How does a small protein grip a surface where hydrocarbon side chains, charges and exposed backbone lie side by side? The target, a DUF721 domain-containing protein from Bacteroidota, poses this problem with an extended segment, helices rich in both nonpolar and polar residues, and a lysine-bearing loop. All structures and binding outcomes here are computed predictions, not measurements.

Target sequence: MRRSETIRLGDLVRQAIKENNLQDGLDADRIKTIWAEETGEHIAKLTKEIVFDKGKLYVSIKSSSIVRNEILLIRNELVKRINARLGRKFVKEIIVR

Starting minibinder: MSEEEREEERERARRARRIGRRRLREMIAEVRERLRAAEGLSEEEQRRLKERLREELRRRLRELRFRLEGRGVRVEATEEDMEEFIRYALGE

This is the structural model for those sequences.
Amino acid sequence: MRRSETIRLGDLVRQAIKENNLQDGLDADRIKTIWAEETGEHIAKLTKEIVFDKGKLYVSIKSSSIVRNEILLIRNELVKRINARLGRKFVKEIIVR
Amino acid sequence: MSEEEREEERERARRARRIGRRRLREMIAEVRERLRAAEGLSEEEQRRLKERLREELRRRLRELRFRLEGRGVRVEATEEDMEEFIRYALGE
């Protein structure tokens, strides 16, 4: 009589969910570095805070309406560049404060 | 049963688990990309897409179970397990 190991689908599901959540957290942390590299030193110096939540990348810009407006003009391209660096479509939109 | 045969069963189970987890993560990514692509649609159109995706996910989970069993393992699956995965993949 042949014996076979039993795999519980629920264990695989919970493990896959855990692995997916971990990868999302790692990618969210990488965004801070990617932001500085893709926007350059000037914009990075003026970026006060970067927060990622549920696909939305919130960036706060220090006292510069010119830089804020520049980011708004290119934000769709920045989303594409950030996602290319991450290797997947992770960021949905950039919200400038 | 020889120790070598028991080790072969354990290795088959380890490979099946790795394959299963990878396929489940691929399903999550594929479904979420389709949902992201639909964010510009009406709420009703998005609900219809989610319903189609729910049915597709049930089918793909049953297919995954058969694939894993074909690799020489038994797969215990409950409806609750499948619904847990589907809810997560759909962001519910």
């Amino acid at each position: 009589m042949r014996r076979s190991e039993t795999i519980r689908l629920g264990d695989l599901v919970r493990q896959a969910i855990k692995e997916n959540n971990l990868q999302d957290g790692l990618d969210a942390d990488r965004i801070k570095t990617i932001w500085a590299e893709e926007t350059g030193e000037h914009i990075a110096k003026l970026t006060k805070e970067i927060v990622f939540d549920k696909g939305k990348l919130y960036v706060s810009i220090k006292s510069s309406s010119i830089v804020r407006n520049e980011i708004l003009l290119i934000r769709n391209e920045l989303v594409k560049r950030i996602n290319a660096r991450l290797g997947r479509k992770f960021v949905k939109e950039i919200i400038v404060r | 049963m020889s120790e070598e045969e028991r080790e072969e069963e354990r290795e088959r189970a380890r490979r099946a688990r790795r394959i299963g987890r990878r396929r489940l993560r691929e399903m999550i990514a594929e479904v979420r990309e389709r949902l992201r692509a639909a964010e510009g649609l009406s709420e009703e159109e998005q609900r219809r897409l989610k319903e189609r995706l729910r049915e597709e996910l049930r089918r793909r989970l049953r297919e995954l179970r058969f694939r894993l069993e074909g690799r020489g393992v038994r797969v215990e699956a409950t409806e609750e397990d499948m619904e847990e995965f589907i809810r997560y993949a759909l962001g519910e």

Each round mutates the reference, the best design so far, which is initially the starting minibinder. Mutated residues always belong to the binder, and the residues they contact belong to the target.

## Round 1: R10Y and E76W

R10, in the binder's first helix, only grazes target E5. E76, on the binder's strand, rests against target T6 and forms backbone hydrogen bonds with I7 and L9. The mutant ranks about the same, so the reference stays. Y10 remains marginal, while W76 leans on target R8 and keeps the backbone pairing, which probably matters more here than the side chain.

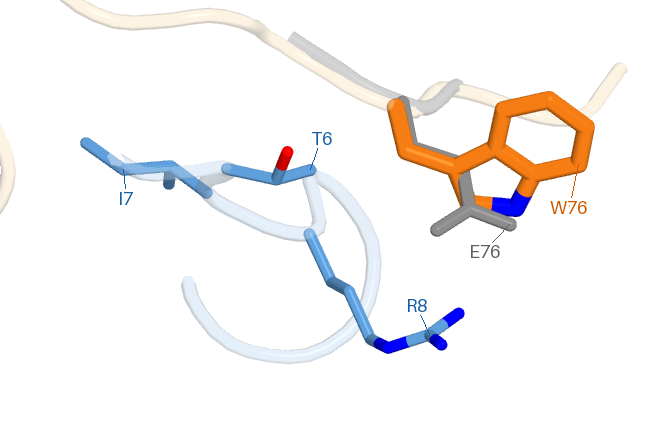
E76W beside target T6, I7 and R8, with the old side chain gray, the new one orange and the target's residues blue. In every panel, a dashed line is a polar contact in that particular model; the text counts only contacts that most of the models share.

## Round 2: A13I and Y88V

A13, in the first helix, touches target E5. Y88, in the third helix, lies against target I17, N20 and N21 and hydrogen-bonds to the asparagines. This pair gives a poorer predicted binder and is dropped. I13 adds contact with target I7, but V88 touches only I17. Valine's short reach is the likely cost, although the mutations are not tested separately.

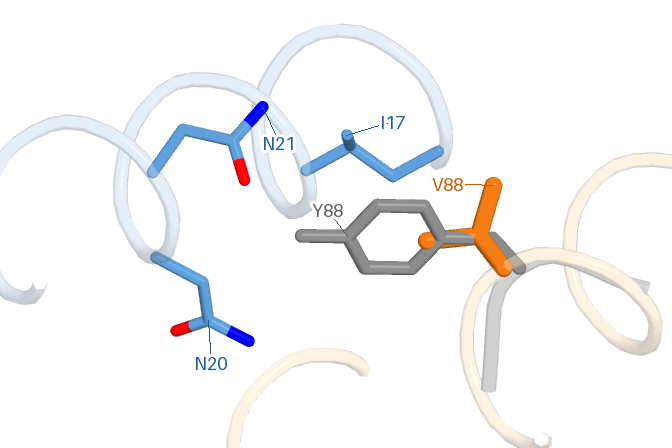
Y88V with target I17, N20 and N21.

## Round 3: M1R and R17D

M1, at the binder's tip, contacts target R3, and R17 in the first helix covers target I7 and L12. The ranking holds level and the reference is kept. R1 hardly reaches R3, and D17 retains only L12, suggesting that the lost contacts contribute little.

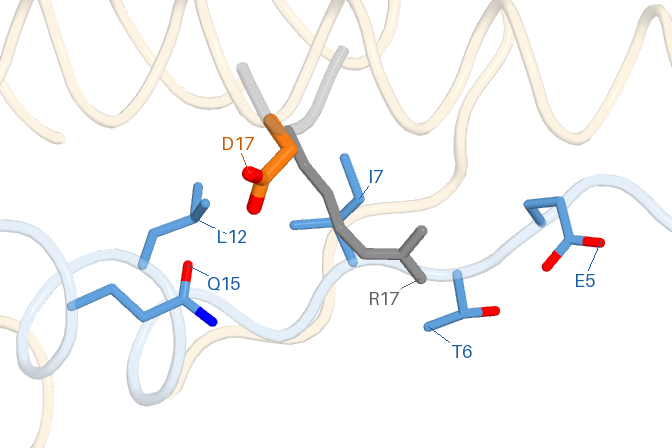
R17D with target E5, T6, I7, L12 and Q15.

## Round 4: R36Y and E76R

R36, in the first helix, lies against target K89 and hydrogen-bonds to the backbone of V91. E76 touches target T6 and pairs with I7 and L9 through its backbone. The result ranks better and becomes the reference.

Y36 keeps the arginine's contacts and adds packing on target K92 and a hydrogen bond to N83. A neutral ring plausibly suits these lysines, since it can lie along their hydrocarbon stems without repelling their charged tips. R76 preserves the backbone pairing but puts a like charge near target R8. The contacts thus point to Y36, though neither mutation is isolated.

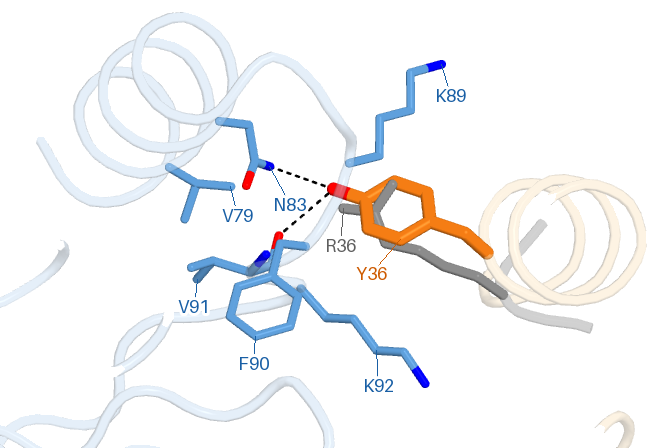
R36Y among target V79, N83, K89, F90, V91 and K92.

## Round 5: E9A and E33D

Both sites are in the first helix, where E9 now touches target S4 and E33 just brushes target K89. Predicted binding is essentially unchanged, and neither mutation is kept. A9 skims target R3 and E5, and D33 has no lasting contact. The old side chains appear peripheral.

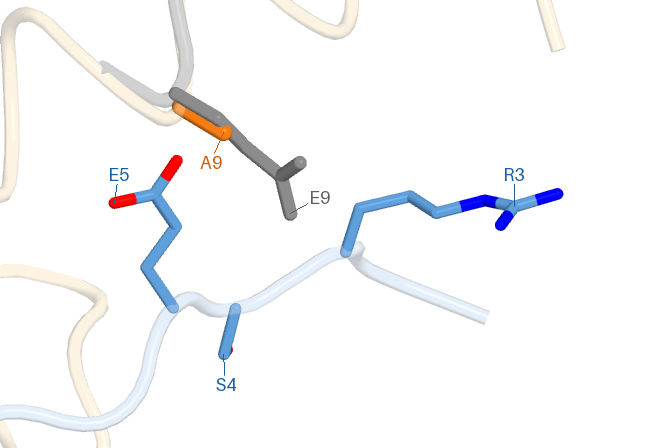
E9A near target R3, S4 and E5.

## Round 6: E84L and Y88E

In the third helix, E84 touches target V13 and forms a salt bridge with R14, while Y88 spans target I17, N20 and N21. The design ranks worse and is set aside. L84 packs against V13, R14 and I17 but cannot form the salt bridge, and E88 reaches only I17. Binder Y36 also loses its hydrogen bonds. As in round 2, removing the ring at 88 is a plausible cause.

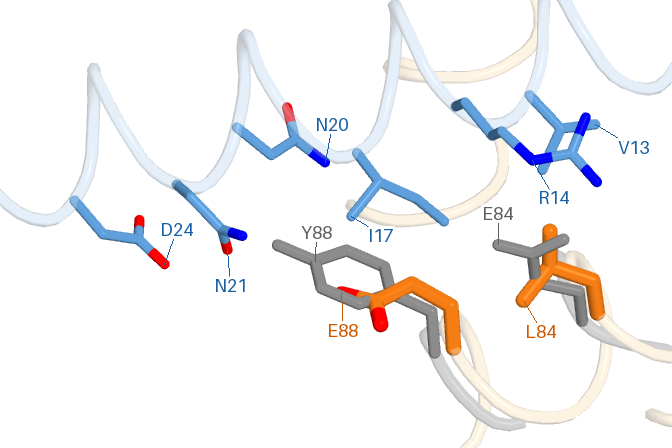
Y88E and E84L with target V13, R14, I17, N20, N21 and D24.

## Round 7: E33D and A37D

E33 is barely within reach of target K89, and A37, a helical turn further on, has no persistent contact. Together the mutations make a better predicted binder, and both join the reference. D33 stays marginal, but D37 forms a salt bridge with K89. Since E33D brought no gain alongside E9A, this new charge pair is the likelier explanation.

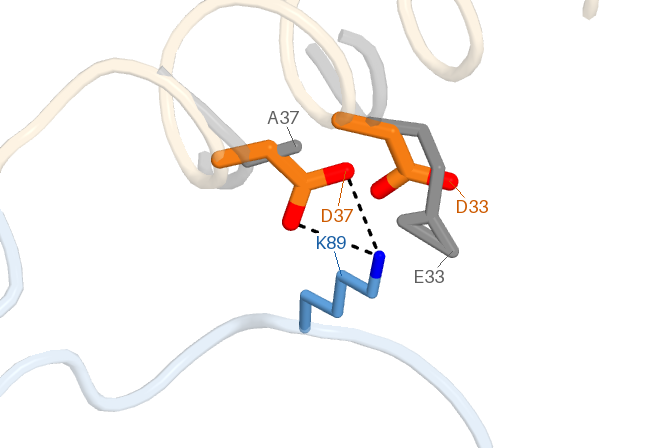
E33D and A37D beside target K89.

## Round 8: Y36G and Y88V

Y36 packs against target K89 and K92 and hydrogen-bonds to N83 and V91. Y88 covers target I17, N20 and N21. Replacing both gives a far poorer predicted binder, which is discarded. G36 makes no stable contact, and V88 keeps only I17. The drop exceeds that of round 2, which also included Y88V, suggesting an added cost at 36. Glycine may also destabilize the helix.

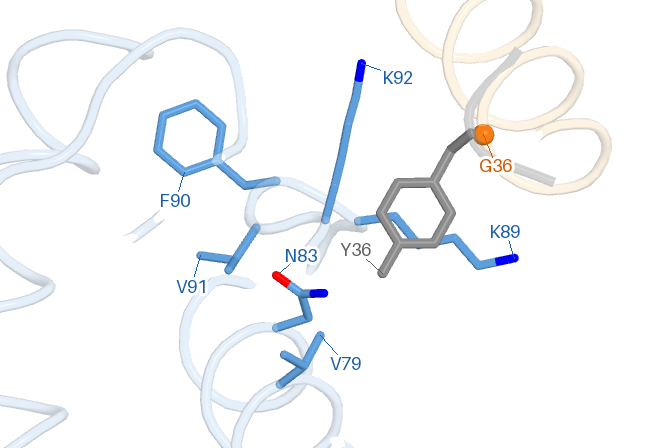
Y36G among target V79, N83, K89, F90, V91 and K92.

## Round 9: Y36I and R74G

Y36 links target N83 to the loop bearing K89, V91 and K92. R74, on the strand, touches target T6 and the like-charged R3, and its backbone pairs with E5 and I7. The mutant ranks worse, leaving the reference in place. I36 still packs on the lysines but has no hydroxyl for hydrogen bonding. G74 keeps only the backbone pairing and may loosen the strand. Either loss could be responsible.

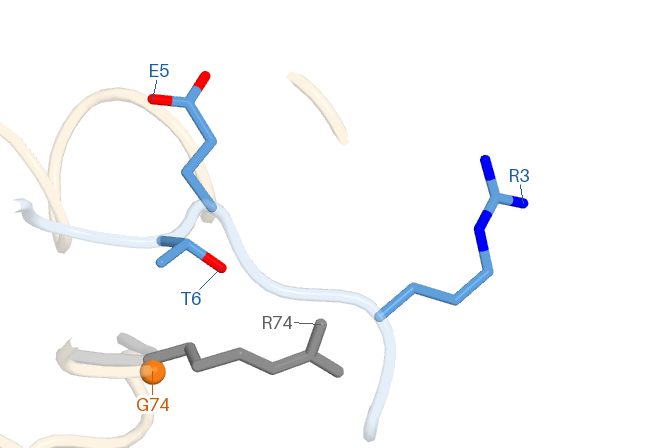
R74G beside target R3, E5 and T6.

## Round 10: E39R and E84Y

E39, in the first helix, forms a salt bridge with target K92. E84 forms one with target R14 and touches V13. The ranking shows no real change, so the reference stands. R39 merely rests on K92, and Y84 packs against V13 and I17. These salt bridges seem replaceable, perhaps because new packing compensates.

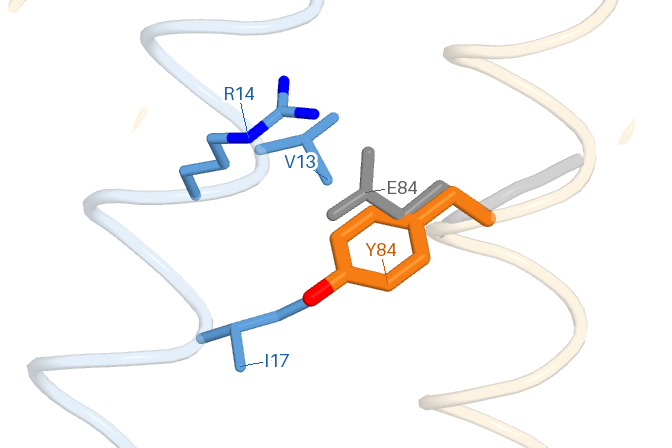
E84Y with target V13, R14 and I17.

## Round 11: R21I and I28Y

Along the first helix, R21 packs on and hydrogen-bonds to target Q15 and pairs with the charge of E19, while I28 touches target N20. This variant ties with the reference and is not adopted. I21 settles against target L12, Q15 and A16, and Y28 stays on N20. Nonpolar packing may offset the lost polar contacts.

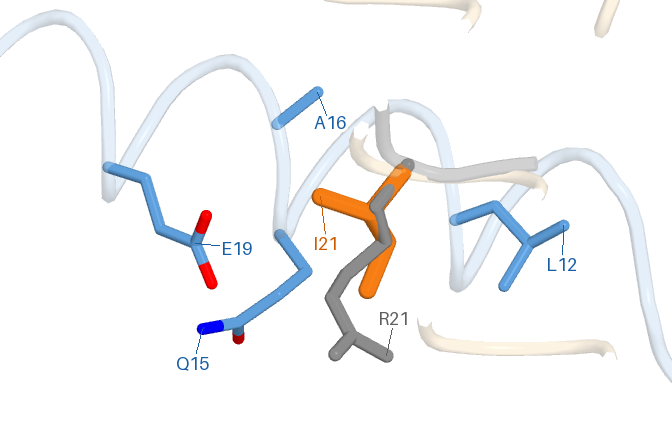
R21I with target L12, Q15, A16 and E19.

## Round 12: Y36M and R76P

Y36 packs on target K89 and K92 and hydrogen-bonds to N83 and V91. R76 pairs with the backbone of target I7 and L9. The outcome is a poorer predicted binder, so neither mutation survives. M36 retains the packing without the hydrogen bonds. P76 touches target T6 and R8 but, lacking a backbone NH, loses the bond to I7. Both changes remove hydrogen bonding, and either may contribute.

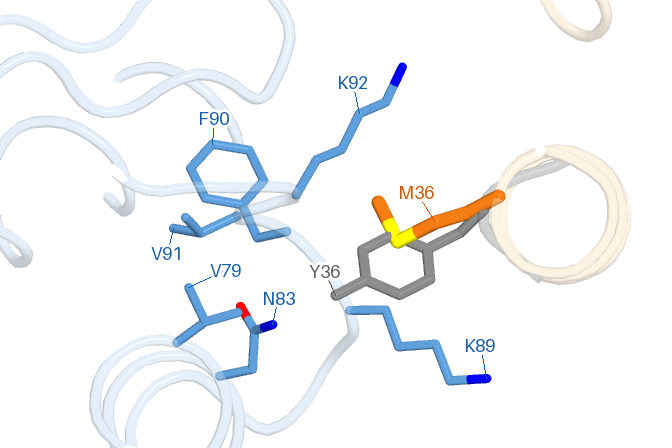
Y36M among target V79, N83, K89, F90, V91 and K92.

## Round 13: E9I and L24F

E9 touches and hydrogen-bonds to target S4, close to the like-charged E5. L24, midway along the first helix, sits on target L12, V13 and A16. The pair ranks on a par with the reference, which is retained. I9 packs along target R3, S4 and E5, and F24 adds L9 to the leucine's contacts. The patch apparently has room for a ring without rewarding it.

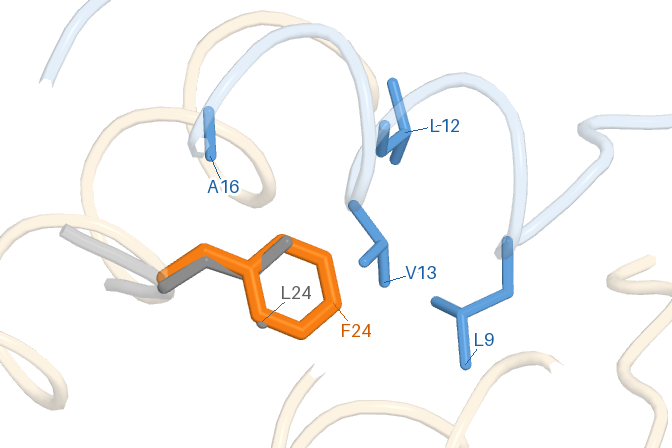
L24F against target L9, L12, V13 and A16.

## Round 14: E69G and Y88F

E69, in the second helix, scarcely meets target R3. Y88 packs against target I17, N20 and N21, hydrogen-bonding to the latter two. Predicted binding stays about level, and the reference carries on. G69 has no steady contact, while F88 keeps the packing without the hydrogen bonds. Set against valine and glutamate, this suggests that the ring matters more than its hydroxyl.

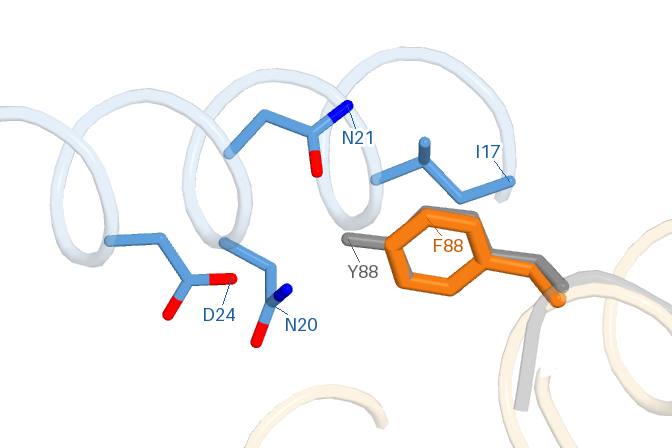
Y88F with target I17, N20, N21 and D24.

## Round 15: E9N and R25Y

E9 hydrogen-bonds to target S4. R25, in the first helix, lies on target A16 and E19 and forms a salt bridge with the latter. The design ranks neither better nor worse and is not kept. N9 hydrogen-bonds to the backbone of target R3, and Y25 packs on E19 and N20. Binder R21 also loses its salt bridge, so pairing with E19 looks optional.

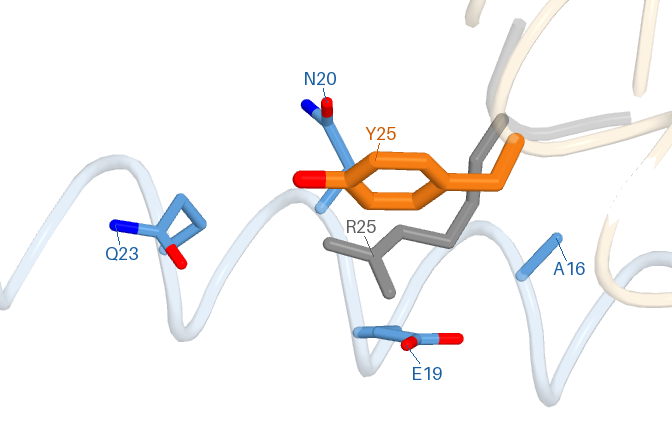
R25Y with target A16, E19, N20 and Q23.

## Round 16: E39N and F85I

E39 pairs with the charge of target K92, and F85 in the third helix rests on target V13. Again the ranking is similar, and the reference remains. N39 loses steady contact, further suggesting that this salt bridge is dispensable. I85 still covers V13, which a smaller nonpolar group apparently satisfies.

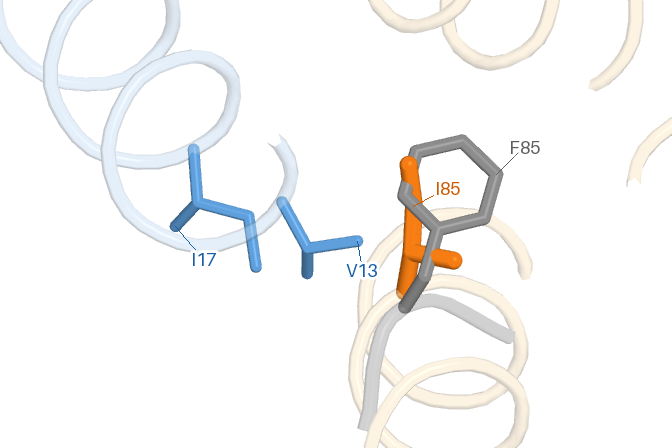
F85I with target V13 and I17.

## Round 17: M82L and F85I

In the third helix, M82 only skims target L9, and F85 contacts target V13. The mutant is a comparable predicted binder and does not displace the reference. L82 and I85 reproduce those contacts, as might be expected when one nonpolar side chain replaces another.

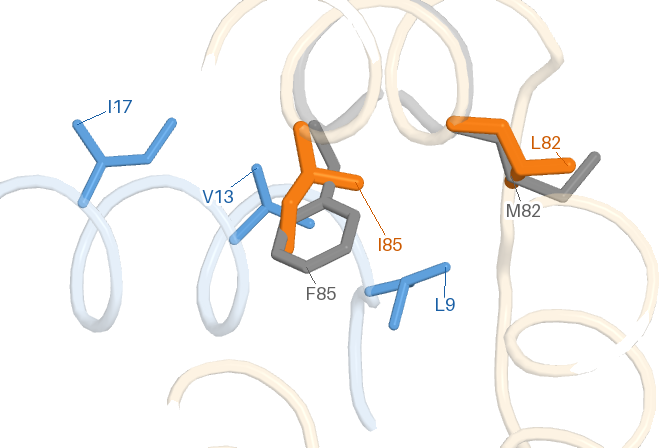
F85I and M82L with target L9, V13 and I17.

## Round 18: D37Y and D81Y

D37 forms a salt bridge with target K89. D81, in the third helix, touches target L9 and G10 and hydrogen-bonds to the G10 backbone. This combination ranks worse and is rejected. Y37 only grazes K89 and K92, and Y81 packs on L9 and V13 without the hydrogen bond. Binder D33 takes over the salt bridge, but Y36 loses its hydrogen bonds and its packing on K89. Bulky rings may disrupt a close polar fit at either site.

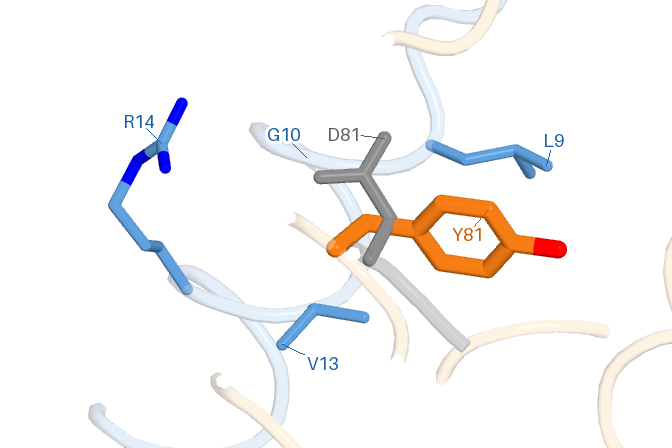
D81Y with target L9, G10, V13 and R14.

## What this target wants

The best design is the reference from round 7, carrying E33D, R36Y, A37D and E76R. It ranks far better than the start, and its interface is predicted with confidence.

Final sequence: MSEEEREEERERARRARRIGRRRLREMIAEVRDRLYDAEGLSEEEQRRLKERLREELRRRLRELRFRLEGRGVRVRATEEDMEEFIRYALGE

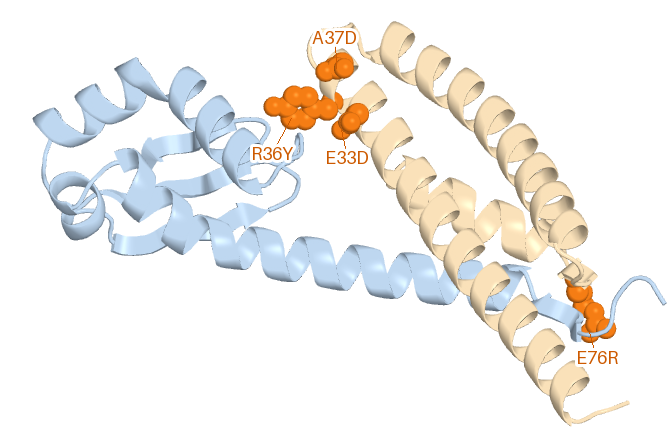
The whole final complex, with the target pale blue, the binder pale orange and side chains that differ from the start as orange spheres.

The predictions favor an aromatic residue at each of two binder positions. At 36 they favor tyrosine, which both packs on target K89 and K92 and hydrogen-bonds to N83 and the V91 backbone. At 88, tyrosine or phenylalanine can span target I17, N20 and N21. Aspartate appears to suit 37, opposite target K89, and 81, beside the G10 backbone.

Between these sites, the modelled interface rests on backbone pairing from binder 74 and 76 to target E5, I7 and L9, and on nonpolar side chains at binder 24 and 85 over the patch around target V13. Binder 9 is permissive, and the salt bridges from 21, 25, 39 and 84 can be traded with little predicted effect.

The predictions argue against glycine or purely nonpolar replacements at 36, valine or glutamate at 88, glycine or proline in the strand, and bulky rings at 37 and 81. Because the mutations come in pairs, each of these warnings is an inference about a single position.